# Nanobody variants against elongation factor Tu

The target is elongation factor Tu from Corallococcus, possibly a single domain of it.

Target sequence: MRERLLIRAVVRLLTPEEGGSHGPMGKEFRPNWNIGSRADDGQMALDGGFVTLDDAGPLVPGQEKEAVIEPLLSEPWLHVAQGMEIPMHAGARVIGSARVLEIVWD

Starting nanobody, numbered sequentially along the chain: QGQLVESGGGLVQPGGSLRLSCADAGDTFSPNVMAWYRQAPGKERELVARIYLSGNTDYADFVKGRFTISRDNAKSTLYLQMNSLKPEDTAMYYCARRVLRRLSKKYWGQGTRVTVSA

The two are predicted to dock like this:
């Protein structure tokens, strides 16, 4: 049975003043993440990671909440470690970030 | 904190079906990763099926499509539908979950017995 990566993190949405363009997020959402992946041509690539907030939500602009990130594919995330801060995207736009608290292989 | 309580075990003939349930009475607002394990007499406890926060599922190879894990988040209940049961499925079946605030810790129920015998 294949192990899967789980990441406990503090997730934050940008405010409009910070350049954010996304409204409140519900308890569960599926953003993309900039973890340093590159496409074959060397351009930035994003990796999907399902987010579940630790409470009922919502996560509003400027707010931080604890959450779990479940990467769609674990292999691209092997370098991600406690203390890292990773940009959260909606498409090409940065809409927030996460600071990694704990890494668990399940 | 919370307590996992399994039910639905019993005696069944080969080829029969059982549906196991696991009620999580503790933390109904926290998402969790849940799983079923089993332990036959004289053997080590082994993973049967797992369901993740996203709804993705994993199954042990021996399941071969016979079991289905599912979850009703509104009722905080985990299920294992077991079809085409074989004598080798005889075991204690345990529910397990991870507490999201301490993902590294896994919590266990007391188990429910499944006996598959002619």
């Amino acid at each position: 049975m294949r192990e899967r990566l789980l990441i406990r993190a503090v997730v934050r949405l940008l405010t409009p003043e910070e350049g954010g363009s996304h409204g409140p997020m519900g308890k569960e959402f599926r953003p993309n993440w900039n973890i340093g992946s590159r496409a074959d041509d060397g351009q930035m690539a994003l990796d999907g990671g399902f987010v579940t907030l630790d409470d009922a939500g919502p996560l509003v602009p400027g707010q931080e909440k604890e959450a779990v990130i479940e990467p769609l594919l674990s292999e691209p995330w092997l370098h991600v470690a406690q203390g890292m801060e990773i940009p959260m995207h909606a498409g090409a736009r940065v809409i927030g970030s996460a600071r990694v608290l704990e890494i668990v292989w399940d | 904190q919370g307590q996992l309580v399994e039910s639905g075990g019993g005696l069944v003939q080969p080829g029969g079906s059982l549906r196991l349930s696991c009620a999580d009475a503790g933390d109904t607002f926290s998402p969790n990763v849940m799983a079923w394990y089993r332990q036959a007499p004289g053997k080590e406890r082994e993973l049967v099926a797992r369901i993740y926060l996203s709804g993705n599922t994993d199954y042990a190879d021996f399941v071969k499509g016979r079991f289905t894990i599912s979850r009703d988040n509104a009722k905080s209940t985990l299920y294992l539908q077991m079809n085409s049961l074989k004598p080798e499925d005889t075991a204690m079946y345990y529910c397990a979950r991870r507490v999201l605030r301490r993902l590294s810790k896994k919590y266990w129920g007391q188990g429910t017995r499944v006996t598959v015998s002619a």

All structures and binding outcomes here are computed, not measured.

## Step 1: Y52→M

Binder Y52, in CDR2, rests against target R4, L6 and E70 and hydrogen-bonds to the backbone of target D106. Is Y52→M a predicted gain, a loss or neutral for binding?

Result: A large gain, and this variant becomes the parent. M52 gives up the hydrogen bond but keeps the packing, and binder R50 now touches target R4. A flexible, nonpolar side chain may fit here better than a rigid ring.

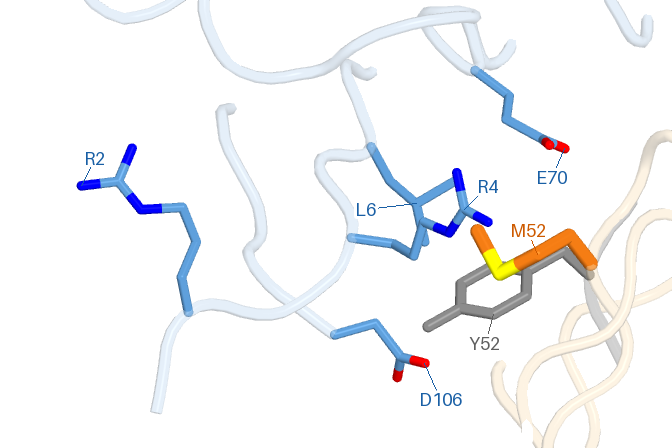
Y52→M, with the old side chain gray, the new one orange, and target R2, R4, L6, E70 and D106 blue. Each close-up shows one of several predicted models, with close polar atoms joined by dashes; the text follows the consensus of the predictions, so the two can differ.

## Step 2: R98→Y

Binder R98, in CDR3, lies against target D106 and forms a salt bridge with it. Is R98→Y predicted to make the binder stick better?

Result: No, much worse, and the parent stays. The variant cannot be placed reliably on the target. Losing the positive charge that paired with the aspartate is a plausible cause.

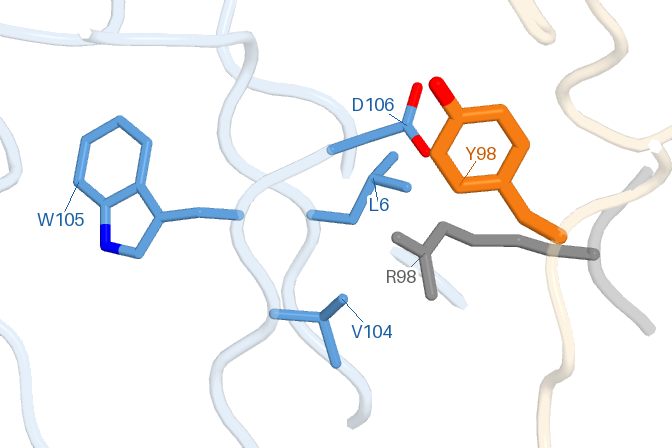
R98→Y laid onto the parent's pose, with target L6, V104, W105 and D106.

## Step 3: R50→W

Binder R50, in CDR2, holds target D106 through a salt bridge and a hydrogen bond to its backbone, while touching the like-charged target R4. If the parent acquires R50→W, which way does predicted binding move?

Result: Sharply downward, so the mutation is dropped. No dependable binding geometry emerges. Tryptophan cannot replace the salt bridge, and its bulk may also interfere.

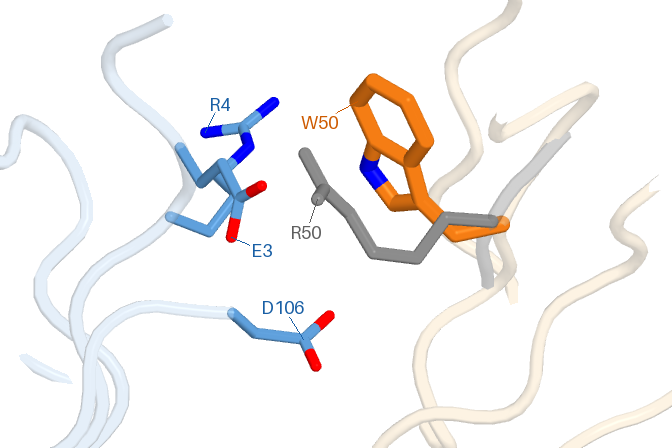
R50→W laid onto the parent's pose, with target E3, R4 and D106.

## Step 4: L53→R

Binder L53, in CDR2, touches target F50 and V68, and its backbone hydrogen-bonds to target E70. Is the L53→R variant expected to keep, gain or lose binding?

Result: Likely to keep it, and the parent is unchanged. R53 contacts target F50 and T52 and pairs with target E28, but sits near the positive target K27. The new salt bridge may only offset that repulsion and the lost contacts.

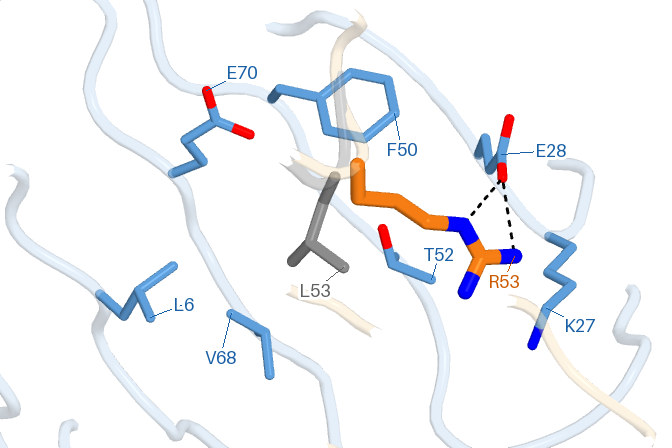
L53→R among target K27, E28, F50, T52, V68 and E70.

## Step 5: R50→S

Binder R50 reaches both R4 and D106 on the target. Should R50→S be labelled a gain, a loss or neutral for predicted binding?

Result: A large loss, with no trustworthy model of the complex, so arginine stays. Small and bulky replacements both do badly, which suggests that arginine's charge and reach are what matter.

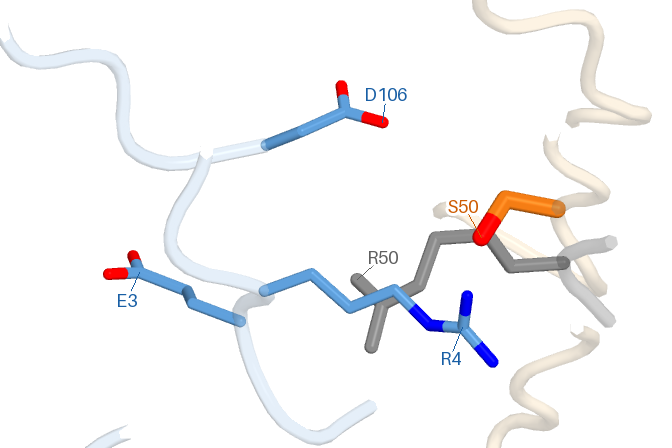
R50→S beside target E3, R4 and D106.

## Step 6: L100→E

Binder L100, in CDR3, leans on target V68, and its backbone hydrogen-bonds to target R8. Does L100→E improve modelled binding?

Result: No, it makes it far worse and is discarded. The binder's placement becomes uncertain. A carboxylate is probably a poor partner for the nonpolar valine.

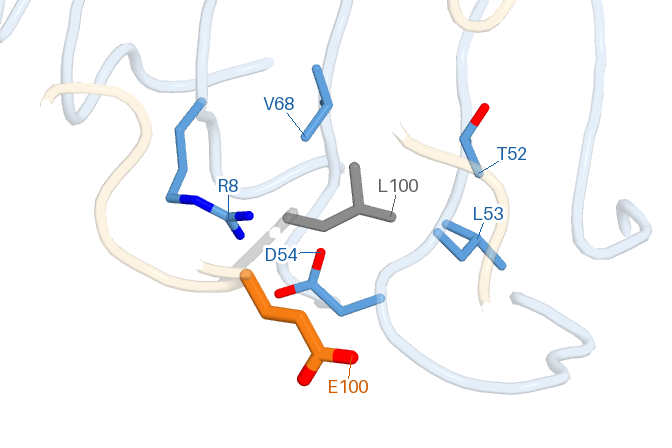
L100→E with target R8, T52, D54 and V68.

## Step 7: N56→W

Binder N56, in CDR2, only grazes target E70. Supposing the parent takes on N56→W, where does computed binding go?

Result: Probably nowhere, and the parent is retained. W56 settles against target R4. The position appears to have room for bulk without rewarding it.

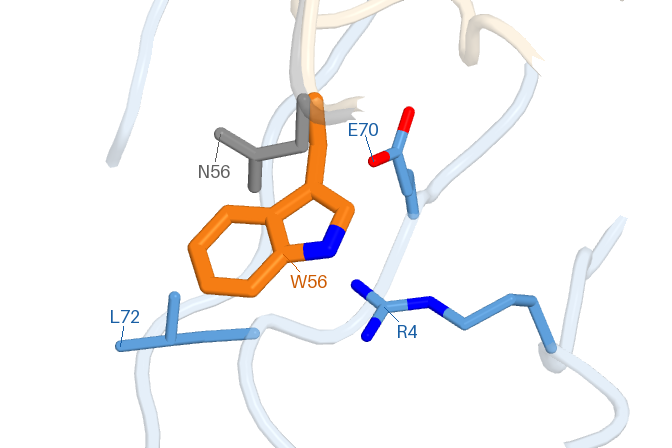
N56→W near target R4, E70 and L72.

## Step 8: S54→N

Binder S54, in CDR2, touches target F50 and hydrogen-bonds to target E70 through both backbone and side chain. Should we expect S54→N to keep, gain or lose binding?

Result: Likely to lose binding, so serine stays. N54 keeps the backbone bond but not the side-chain bond, and binder M52 leaves target L6. Serine's short hydroxyl may be better placed to meet the carboxylate.

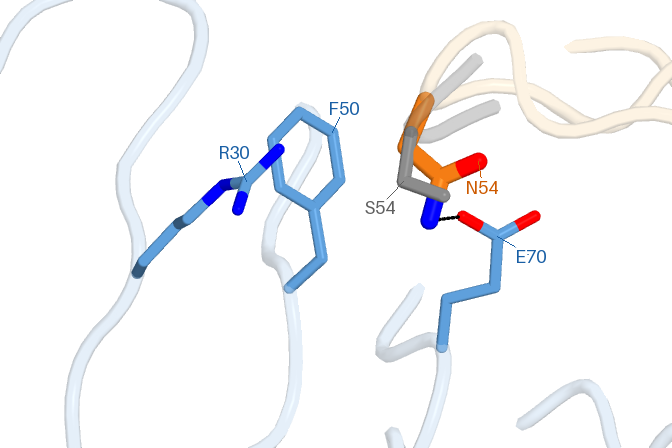
S54→N with target R30, F50 and E70.

## Step 9: S54→I

Binder S54 offers its hydroxyl to target E70, next to target F50. Does S54→I count as a predicted gain, a loss or neutral?

Result: A large loss, and it is not kept. I54 touches both residues and retains the backbone bond, but binder L53 loses target F50. The branched side chain cannot hydrogen-bond and may also crowd its neighbour.

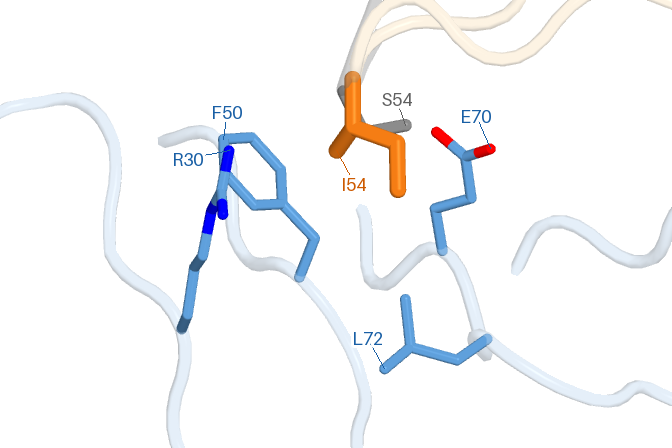
S54→I with target R30, F50, E70 and L72.

## Step 10: N56→D/L100→V

Binder N56 hardly reaches target E70, while binder L100 contacts target V68 and R8. Is N56→D/L100→V predicted to tighten binding?

Result: Yes, and the double mutant becomes the parent. D56 forms salt bridges with target R2 and R4, despite lying near the negative target E70. V100 keeps leucine's contacts and adds target T52 and D54, while binder K106 pairs with target D106. Charge matching and snugger packing could each help, but neither mutation is tested alone.

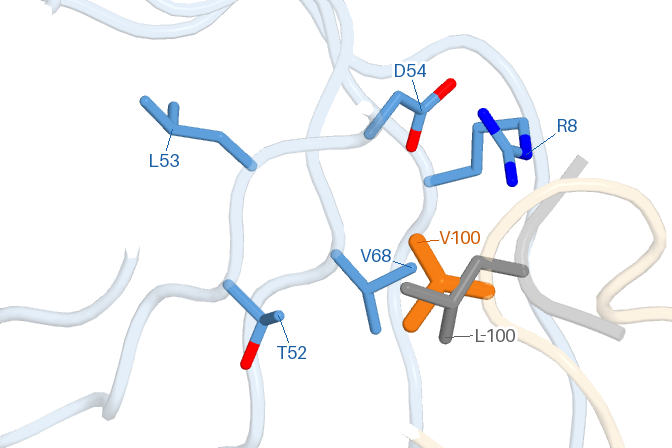
L100→V with target R8, T52, D54 and V68.

## Step 11: N32→S

Binder N32, in CDR1, makes no lasting contact with the target. With N32→S added, which direction does predicted binding take?

Result: Upward, and this is the new parent. S32 does not engage the target either, although binder L103 now touches target R8. The effect may be indirect, and the contacts do not really explain it.

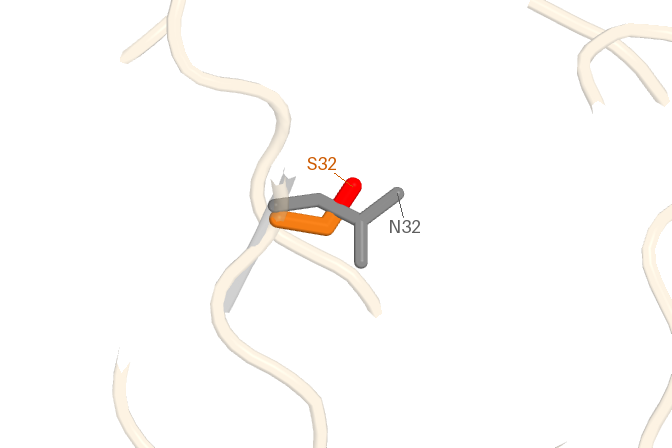
N32→S, with no target residue close enough to draw.

## Step 12: S54→Y

In this parent, binder S54 retains its contacts with target F50 and E70, and its backbone also bonds to target R30. Is S54→Y expected to preserve, strengthen or weaken binding?

Result: Likely to weaken it, so the parent stands. Y54 keeps the F50 contact and the backbone bond to E70 but loses the other hydrogen bonds, and contacts shift at binder M52 and L53. Every replacement tried loses the side-chain bond to target E70, pointing to a specific role for serine.

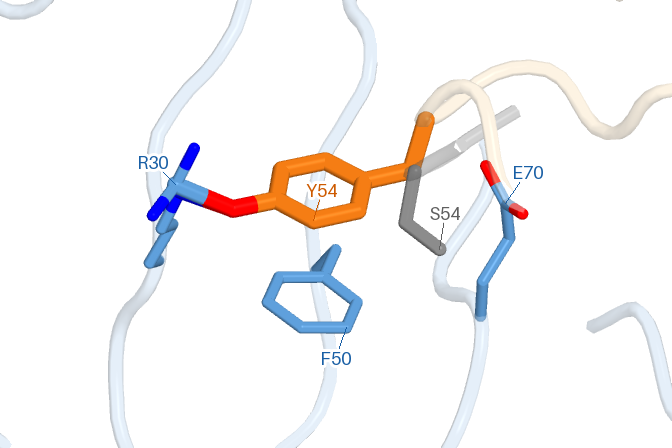
S54→Y beside target R30, F50 and E70.

## Step 13: M52→H/R102→Q

Binder M52 nestles against target R4, L6 and E70, while binder R102, in CDR3, has no stable partner. Does M52→H/R102→Q give a better predicted grip?

Result: No, a much poorer one, and both mutations are dropped. H52 hydrogen-bonds to target R4 and E70 but leaves L6, and binder D56 loses its salt bridge to target R4. Q102 remains unengaged. Lost nonpolar packing at position 52 is a likely cause, though the two mutations are not separated.

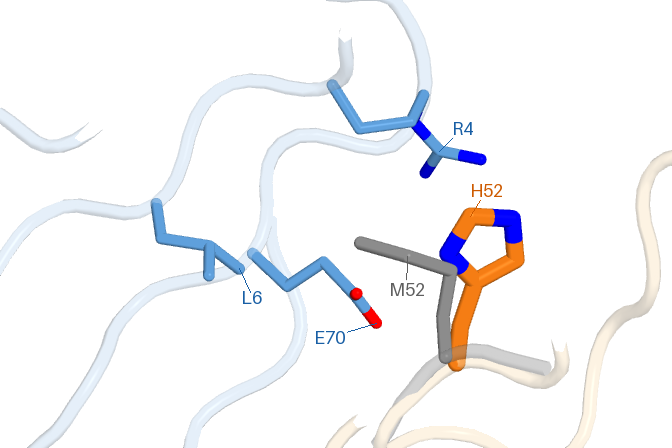
M52→H with target R4, L6 and E70.

## Step 14: V100→K

Binder V100 sits against target T52, D54 and V68, with a backbone bond to target R8. If V100→K is introduced, how does modelled binding move?

Result: Steeply downward, so valine stays. K100 keeps the R8 bond and adds one to the backbone of target D54, but abandons T52 and V68. Binder P31 also loses its contacts. Together with step 6, this suggests the patch disfavors a charge of either sign.

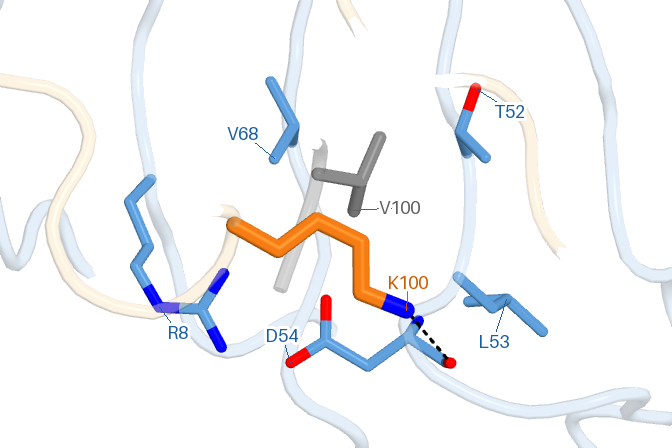
V100→K among target R8, T52, D54 and V68.

## Step 15: R101→N

Binder R101, in CDR3, touches target D54 and bonds to its backbone, close to the positive target K27. Is R101→N expected to keep, gain or lose binding?

Result: Likely to keep it, and the parent carries on. N101 still touches target D54. Losing the hydrogen bond may be balanced by relief from charge repulsion.

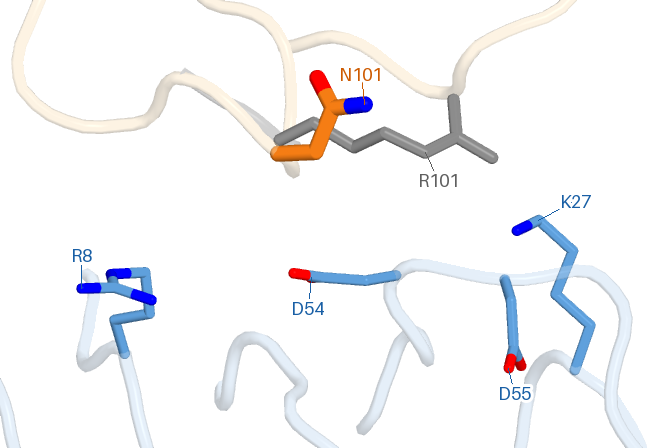
R101→N near target R8, K27, D54 and D55.

## Step 16: R98→N/L103→I

In CDR3, binder R98 touches target V104 and pairs with target D106, while binder L103 spans target L6, R8, V68 and V104. Is R98→N/L103→I a computed gain, a loss or neutral?

Result: A loss, and neither mutation is kept. N98 makes a hydrogen bond in place of the salt bridge, and I103 has no consistent contact. Either change could be responsible, and new contacts from binder F29 and P31 apparently do not compensate.

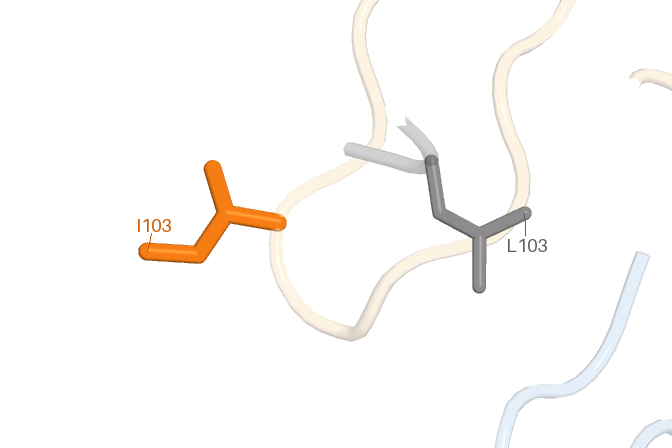
L103→I, with the parent laid onto the new pose and no target residue close enough to draw.

## Step 17: V33→H

Binder V33, in CDR1, rests on target L6. Is V33→H predicted to make the binder hold on better?

Result: No, it makes binding worse, and the parent remains. H33 keeps that contact and hydrogen-bonds to target D106, but binder L53 loses target F50 and binder V100 loses target R8 and T52. The larger ring may displace the other loops.

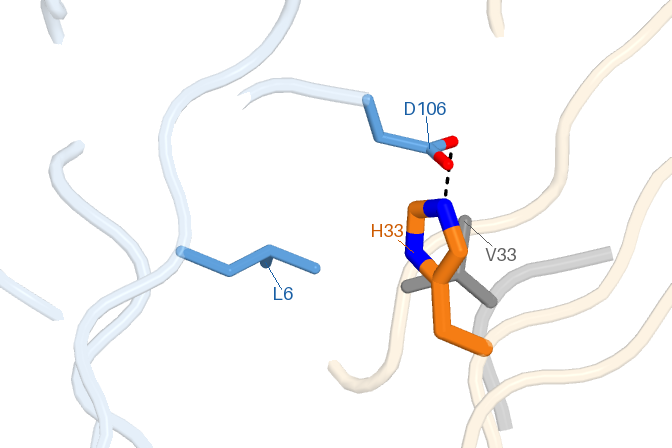
V33→H with target L6 and D106.

## What does this target want from a binder?

The best design carries N32→S/Y52→M/N56→D/L100→V and is predicted to bind far better than the start.

Its sequence: QGQLVESGGGLVQPGGSLRLSCADAGDTFSPSVMAWYRQAPGKERELVARIMLSGDTDYADFVKGRFTISRDNAKSTLYLQMNSLKPEDTAMYYCARRVVRRLSKKYWGQGTRVTVSA

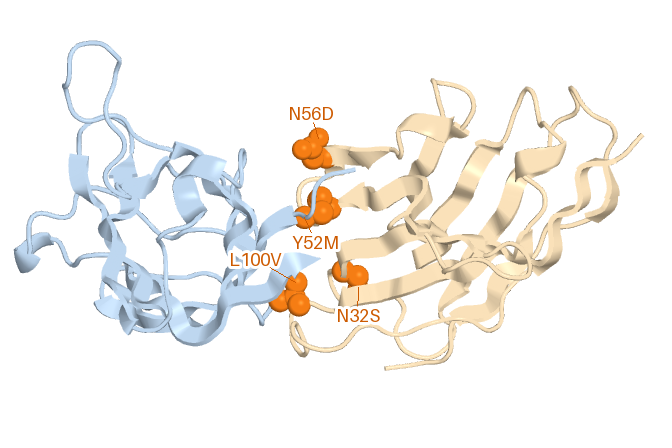
The whole complex, with the target pale blue, the binder pale orange and side chains that differ from the start as orange spheres.

The predictions favor nonpolar side chains over target L6 and V68, supplied by binder V33, M52, V100 and L103. Around them they favor matched charges, with binder R50 and R98 facing target D106, and probably binder D56 joining D58 against target R4. Serine is preferred at binder position 54, where it bonds to target E70, and at position 32, for less clear reasons.

Binder positions 53, 56 and 101 tolerate some change. The predictions disfavor removing the arginine at 50 or 98, enlarging 54, charging 100, or placing a polar ring at 33 or 52, even when it brings a hydrogen bond.